# Nanobody replacements against a Flavobacterium HPF/RaiA protein

Target, an HPF/RaiA family ribosome-associated protein from an unclassified Flavobacterium: MEIITQFVRTNKNNTAQKLVTEKLELITKHFDWVIRANVIFKEDKVTYGKGKICEIILSCPGVLLFASADNESFEVAIAESIRDLEIQLHKRKSELQTF

Starting nanobody (VHH): DVQLVESGGGLVQAGGSLRVSCAASGRSFDRLAIGWFRQAPGKEREFVAAIAGFRGLTYYADSVKGRFTISRDSAKNTVYLQMNSLKPEDTAVYYCAARPMSGYFVYNDAKDYDYWGQGTQVTVSS

Co-folded model of the target and the binder:
């Protein structure tokens, strides 16, 4: 699976990039129909007590899985976005098995 | 809540090019997924292309890959479909459709889109 990471209006963070890559590889291990992941890390300084944003799109045949989280750190935002994607991955798997 | 207006349709010879536009009001395209669908007389509406996400990720039907390009101008709140190497089979009414960016999204299913434009006619003569 191809994983593309981008930092928008924030400094590159190798720890966050490594963490999201490891989590994405783990949660998609059993979903071989996922083609690509696009990860956007953003920083929004207008959000009180938060502002570290992790946005993830998983590209699949015919469908997009979208998750976004805004939190105190990229690590927490990653964890929230990954949890959301796990739910969506299982939903899509169930739909592919329904006939 | 969201209004979509297509423009740019017309008559073109086979092998030619045409660009259709979709202008939105009511909500920024940054928070919408936008798709183009087309319907020929007597046929079901079919998926053509979609654009979604902050980066403007693009998706195409196999029948138009390499010939059509979807793009977005966020400042004008407008989505474009550049259609090259047109064939008579591309003749149809082209519809712009939109939905909010949220969770699970079936981008090639017309039923997954909430807002629709009126359509613009594209006719490709042989």
């Amino acid at each position: 699976m191809e994983i593309i990471t981008q930092f928008v209006r924030t400094n590159k963070n190798n720890t966050a990039q490594k963490l999201v890559t490891e989590k994405l590889e783990l949660i998609t291990k059993h979903f071989d129909w996922v083609i690509r992941a696009n990860v956007i890390f953003k920083e929004d300084k207008v959000t009180y007590g938060k502002g570290k944003i992790c946005e993830i799109i998983l590209s699949c045949p015919g469908v997009l899985l979208f998750a976004s989280a805004d939190n105190e750190s990229f690590e927490v935002a990653i964890a929230e976005s990954i949890r959301d994607l796990e739910i969506q991955l299982h939903k899509r798997k169930s739909e592919l098995q329904t006939f | 809540d969201v209004q979509l207006v297509e423009s740019g349709g017309g008559l073109v010879q086979a092998g030619g090019s045409l660009r259709v536009s979709c202008a939105a009001s009511g909500r920024s395209f940054d928070r919408l997924a936008i798709g183009w669908f087309r319907q020929a007389p007597g046929k079901e509406r079919e998926f053509v292309a979609a654009i979604a996400g902050f980066r403007g990720l693009t998706y195409y039907a196999d029948s138009v890959k390499g010939r059509f390009t979807i793009s977005r101008d966020s400042a004008k709140n407008t989505v474009y479909l550049q259609m090259n190497s047109l064939k008579p089979e591309d003749t149809a009414v082209y519809y712009c459709a939109a939905r909010p960016m949220s969770g699970y999204f079936v981008y090639n299913d017309a039923k997954d889109y909430d807002y629709w434009g009126q359509g613009t006619q594209v006719t490709v003569s042989s």

The site spans target strands (Q6, N38, I40, K42, E55, I57, S59 and V63 to F66), the loop residue G62 and a helical face (Q88, K91, R92, E95). All structures and binding changes here come from computation, not experiment. Numbering runs sequentially along each chain, without an antibody scheme. Each mutant is made from, and compared with, the best nanobody so far, called the parent.

1. Binder V106, in CDR3, only grazes target G62 and V63. What does V106F do?

Prediction: Binding is predicted to improve, and the mutant becomes the parent. F106 rests against target V63 and R92, while binder Y104 gives up R92 and packs against Q88. The larger ring probably reaches surface that valine cannot.

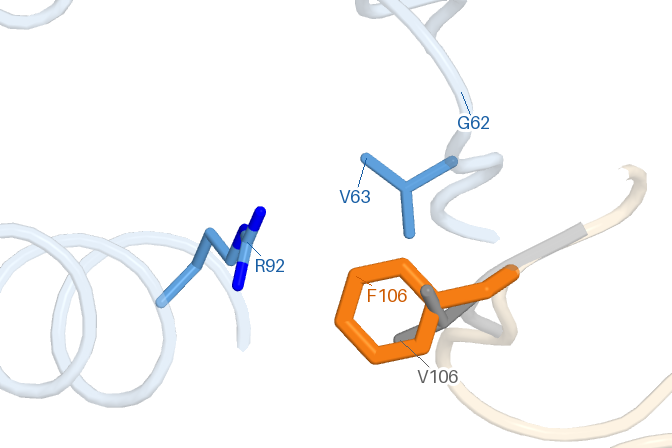
V106F beside target G62, V63 and R92, with the old side chain gray, the new one orange and target residues blue. In every panel, a dashed line is a polar contact in that particular model; some don't hold up in repeat predictions, and the text doesn't count them.

2. Binder M101, in CDR3, lies against target I57 and F66. How does M101E fare?

Prediction: It ranks far lower, so M101 stays. No reliable pose emerges to explain why, although placing a charge beside these nonpolar residues may be costly in this parent.

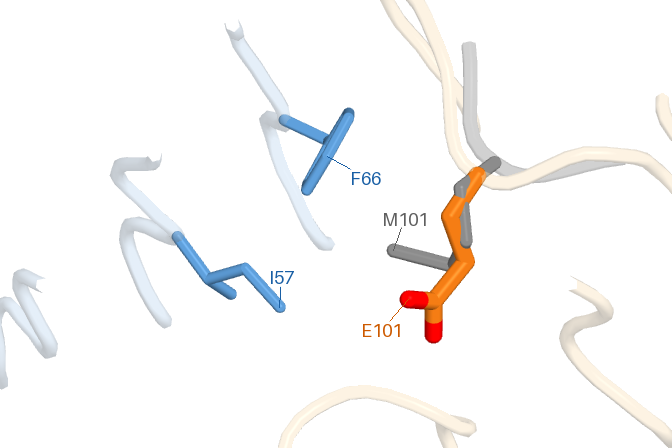
M101E with target I57 and F66.

3. In CDR2, binder F54 touches target V8 and K42. In CDR3, Y104 contacts target V63, L65, Q88, K91 and E95, and Y107 covers G62 to L64, hydrogen-bonding to G62. What follows from F54I, Y104E and Y107W together?

Prediction: The trio is expected to enhance affinity and is carried forward. I54 meets target I40 and E55, E104 forms a salt bridge with K91 despite nearby E95, and W107 keeps the packing without the hydrogen bonds. The new charge pair may help, but this mutant cannot separate the three contributions.

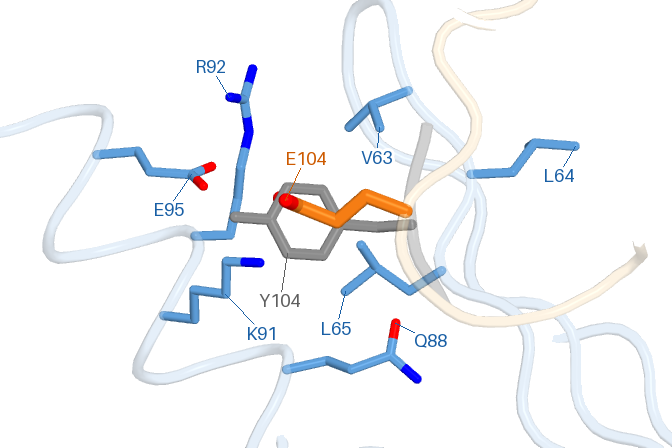
Y104E with target V63, L65, K91 and E95.

4. Binder F106 leans on target V63 and R92. What is the effect of F106R?

Prediction: The replacement is predicted to impair binding and is dropped. R106 pairs with target E95 but sits near the positive R92, and the bridge from binder E104 to target K91 disappears. These costs probably outweigh the new pairing.

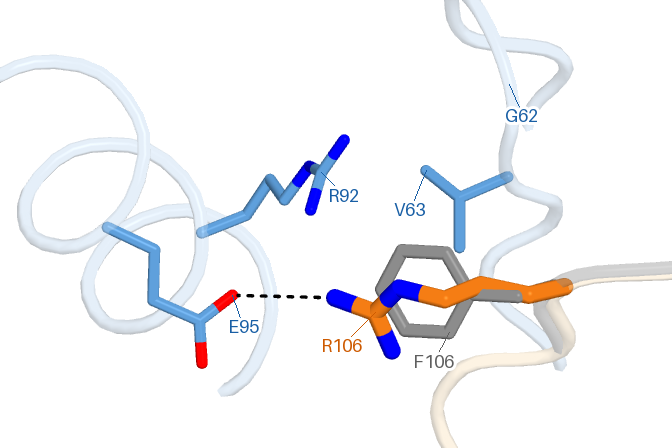
F106R with target V63, R92 and E95.

5. Binder S102, in CDR3, just brushes target F66. Does S102R matter?

Prediction: The ranking is essentially unchanged, and the parent keeps S102. Arginine also makes little contact with F66, which may explain the indifference.

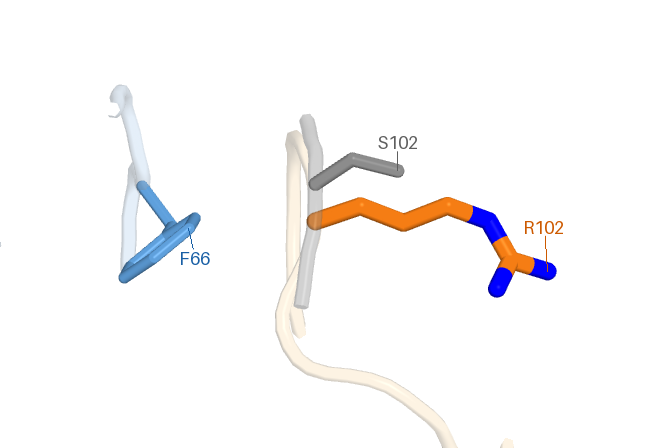
S102R beside target F66.

6. Binder W107 covers target G62, V63 and L64. What happens with W107L?

Prediction: Affinity is expected to fall sharply, so W107 remains. The mutant cannot be placed on the target with confidence. Leucine may be too small to cover this patch as an aromatic ring does.

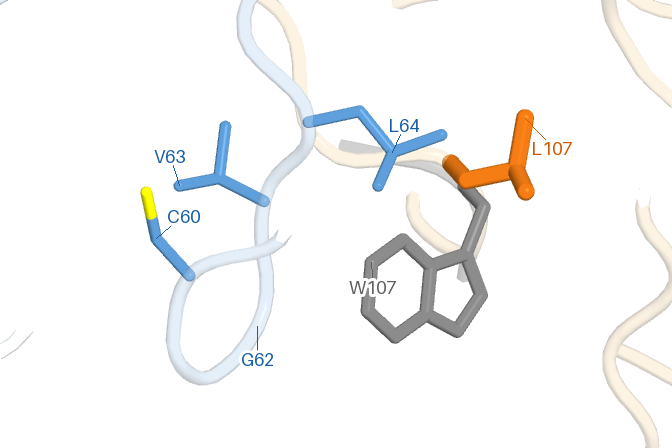
W107L laid onto the parent's pose, with target G62, V63 and L64.

7. Binder R55, in CDR2, hydrogen-bonds to target Q6 and N38. How does R55V compare?

Prediction: It ranks higher and becomes the parent. V55 nestles against target N38 and I40, although binder I54 loses target E55 and binder L57 loses N38. Compact nonpolar packing seems to suit this strand surface better than hydrogen bonds from a long, flexible side chain.

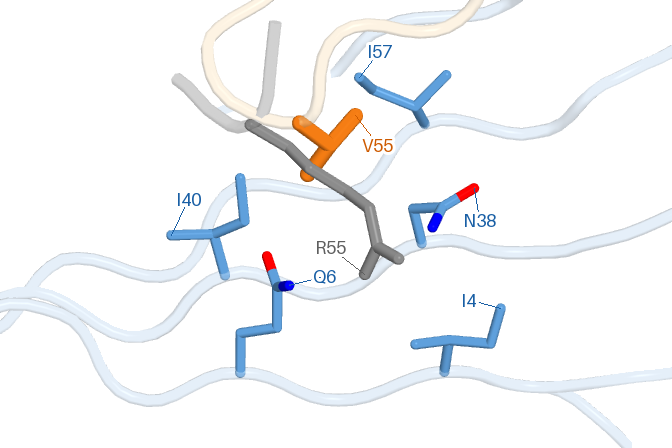
R55V with target Q6, N38 and I40.

8. In CDR2, binder V55 touches target N38 and I40, L57 touches target I57, and Y59 touches target L64. What do V55L, L57Q and Y59W do together?

Prediction: They are predicted to impair binding greatly, and none is kept. L55 retains only I40, Q57 scarcely reaches I57, and W59 still meets L64. Lost nonpolar packing at binder position 57 is one plausible cause, but the other replacements may contribute.

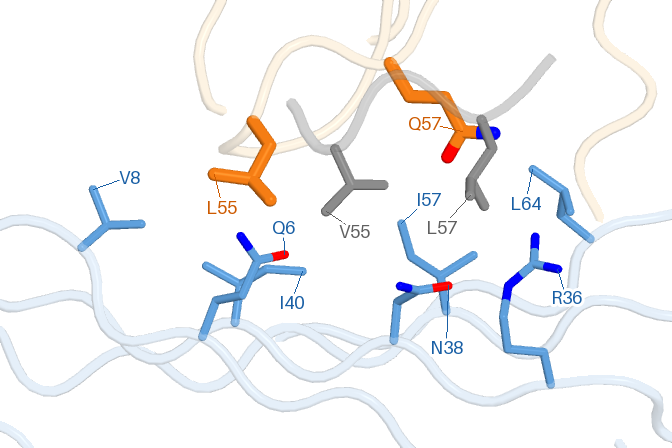
V55L and L57Q with target N38, I40, I57 and L64.

9. Binder F106 still contacts target V63 and R92. What does F106R do now that the parent carries V55?

Prediction: Again it ranks lower, and F106 stays. R106 lies near target R92, this time without pairing with E95, and binder E104 loses its bridge to K91. A new salt bridge from binder D30 to target K42 apparently cannot offset this loss and the likely repulsion.

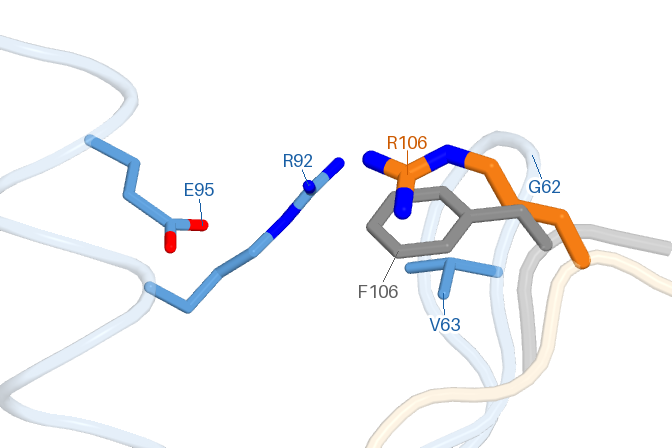
F106R with target G62, V63, R92 and E95.

10. Binder A33, in CDR1, has no consistent target contact, while F105, in CDR3, holds target L64 through packing and a backbone hydrogen bond. What comes of A33V with F105Y?

Prediction: The pair is expected to reduce affinity greatly and is discarded. Without a dependable pose, contacts offer no explanation. Either the extra bulk at 33 or the hydroxyl at 105 could disturb the loops.

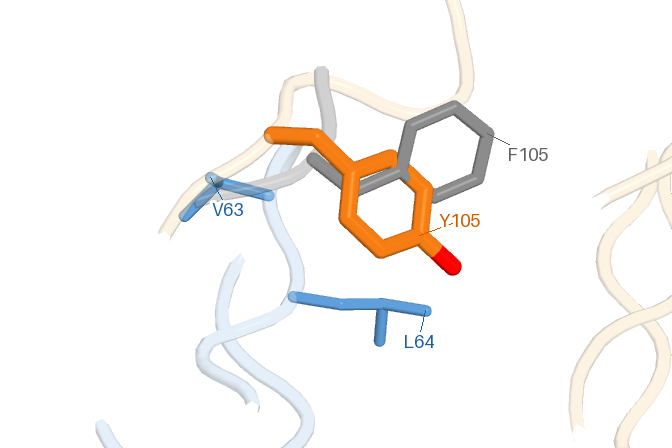
F105Y beside target V63 and L64.

11. Binder E104 touches target L65 and pairs with K91, close to E95. How does the reversion E104Y fare?

Prediction: The mutant ranks lower, so E104 is retained. Tyrosine spreads over target V63, L65, Q88, R92 and E95 and hydrogen-bonds to the helix backbone, but cannot form the salt bridge. Here, pairing with K91 appears to be worth more than broader contact.

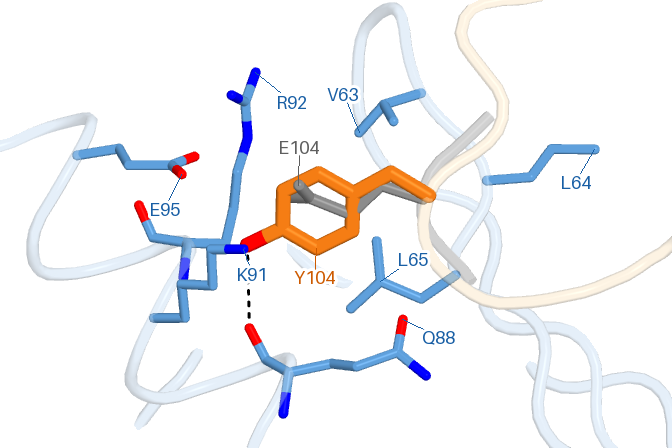
E104Y with target L65, Q88, K91, R92 and E95.

12. Binder L57 rests on target I57, and binder E104 engages target L65 and K91. What is expected of L57G with E104S?

Prediction: A large reduction in affinity is expected, and the parent stands. G57 only skims target N38, while S104 makes glancing contact with V63 to L65 and Q88. Shortening both side chains removes packing and a salt bridge, and either loss could be responsible.

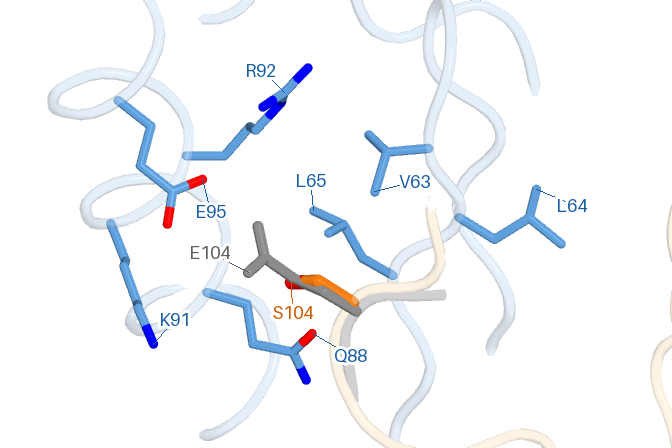
E104S with target V63, L65, Q88 and K91.

13. Binder A52, in CDR2, grazes target L64, E104 engages target L65 and K91, and F105 holds L64. What about A52S, E104Q and F105W together?

Prediction: This mutant ranks far lower and is set aside. S52 has no stable contact, Q104 keeps L65 but lacks the salt bridge, and W105 preserves the interactions with L64. The missing charge is a reasonable suspect, though it is not isolated here.

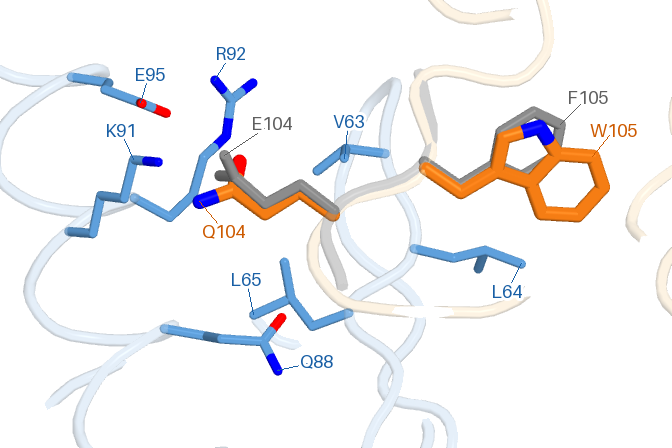
E104Q and F105W with target L64, L65 and K91.

14. Binder M101 lies against target F66, which binder S102 only brushes. What happens when M101E and S102R are combined?

Prediction: Together they are predicted to improve binding, and both enter the parent. Their own contacts stay much the same, while binder F105 gains target F66. Earlier, M101E alone ranked far lower and S102R alone was neutral. Arginine may offset the neighbouring negative charge, but the parent has also changed since then, so compensation is only one possibility.

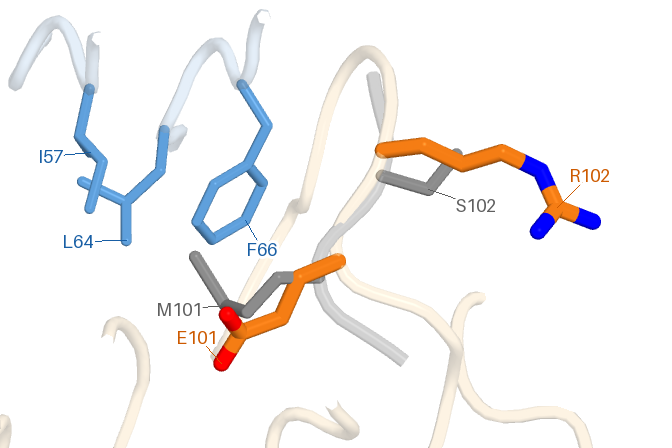
M101E and S102R with target I57, L64 and F66.

15. Binder L57 now touches target L64, and G103, in CDR3, shares a backbone hydrogen bond with target F66. How do L57F and G103L fare together?

Prediction: They are predicted to impair binding severely, and neither is adopted. The modelled complex is too uncertain to interpret. A side chain at 103 might obstruct the backbone pairing, or the ring at 57 might crowd the strands.

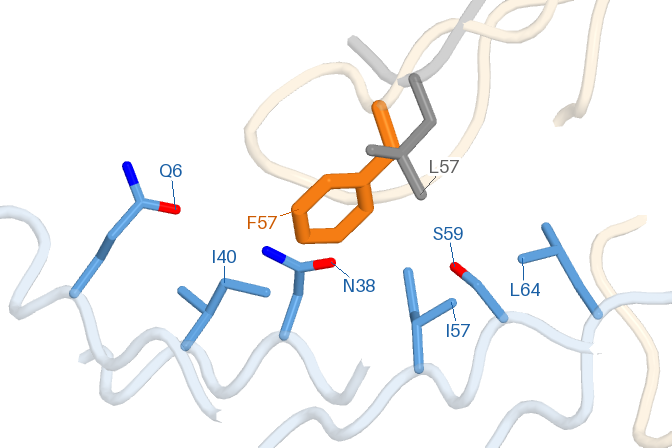
L57F with target N38, I57 and L64.

16. Binder E101 contacts target F66, and binder F106 contacts target V63 and R92. What do E101V and F106Q bring?

Prediction: The mutant ranks far below the parent, which is kept. V101 still meets F66, but Q106 loses R92, and the bridge from binder E104 to target K91 breaks. Both F106R mutants also lost that bridge, suggesting that the ring helps position the loop, though E101V may share the blame.

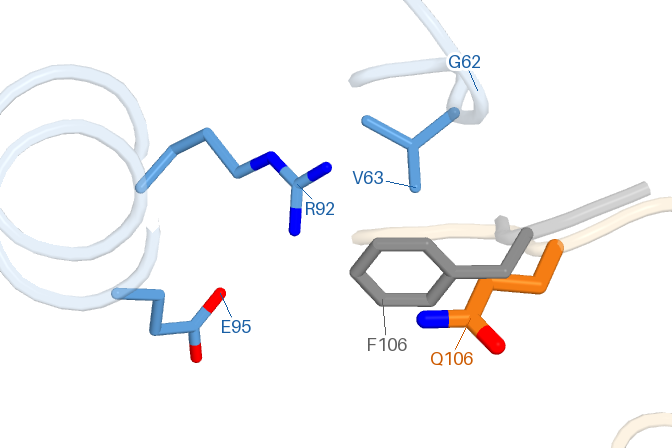
F106Q with target V63, R92 and E95.

17. Binder V55 sits against target I40. What does V55E change?

Prediction: It is expected to reduce affinity, so valine stays. The glutamate contacts target N38 instead of I40, and binder L57 loses target L64. As with arginine, a longer charged side chain seems less suited to this spot than valine.

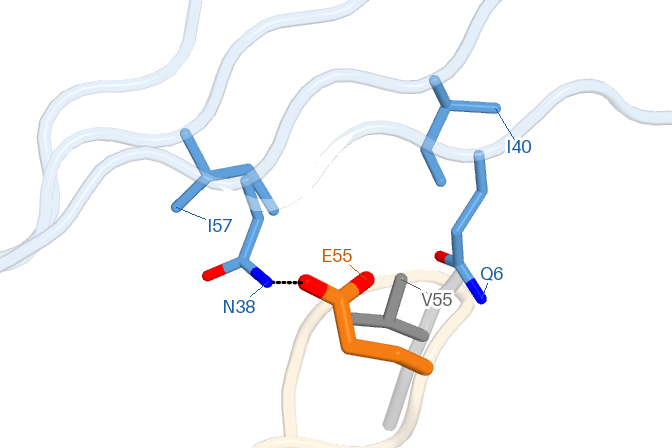
V55E with target Q6, N38 and I40.

18. Binder I54 touches target I40, G103 pairs with the backbone of target F66, and F105 contacts target L64 and F66. What results from I54R, G103K and F105L?

Prediction: The combination ranks far lower and is not kept. No trustworthy pose is available to show the cause. As in mutant 15, losing glycine may disrupt backbone pairing, but two nonpolar contact residues change as well.

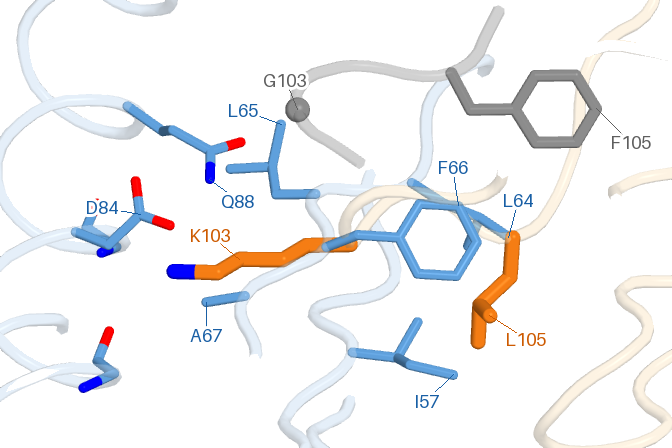
G103K and F105L laid onto the parent's pose, with target L64, L65, F66 and Q88.

The best design overall is mutant 14, which carries F54I, R55V, M101E, S102R, Y104E, V106F and Y107W. It ranks far higher than the starting nanobody, and its interface is modelled with confidence.

Final sequence: DVQLVESGGGLVQAGGSLRVSCAASGRSFDRLAIGWFRQAPGKEREFVAAIAGIVGLTYYADSVKGRFTISRDSAKNTVYLQMNSLKPEDTAVYYCAARPERGEFFWNDAKDYDYWGQGTQVTVSS

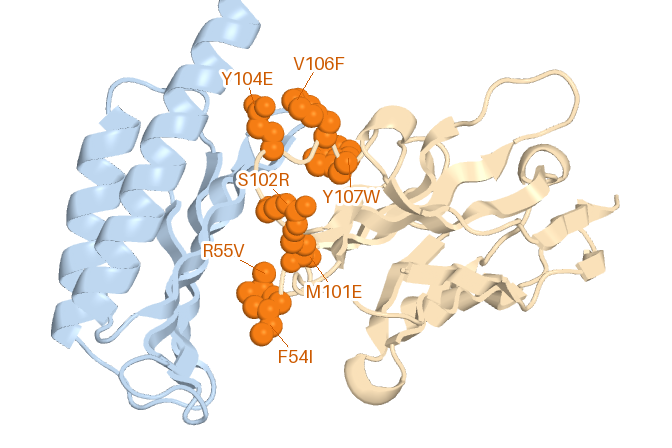
The final complex, with the target pale blue, the binder pale orange and side chains that differ from the start as orange spheres.

What does this target want from a binder? The predictions favor a CDR3 that runs along the target strand, with binder G103 and F105 making backbone hydrogen bonds to target F66 and L64. Around that pairing, they favor glutamate at binder position 104 for target K91, phenylalanine at 106 for V63 and R92, and a large aromatic at 107 for G62 and V63. In CDR2, they favor aliphatic side chains at 54 and 55 against target I40, with binder L57 and Y59 retained against L64. Glutamate at binder position 101 is favored only in the later parent, alongside R102.

The predictions disfavor charged side chains at binder position 55, arginine at 106 beside target R92, leucine at 107 and loss of the negative charge at 104. They also argue for caution in replacing binder L57, G103 or F105, although that evidence comes only from mutants with several replacements.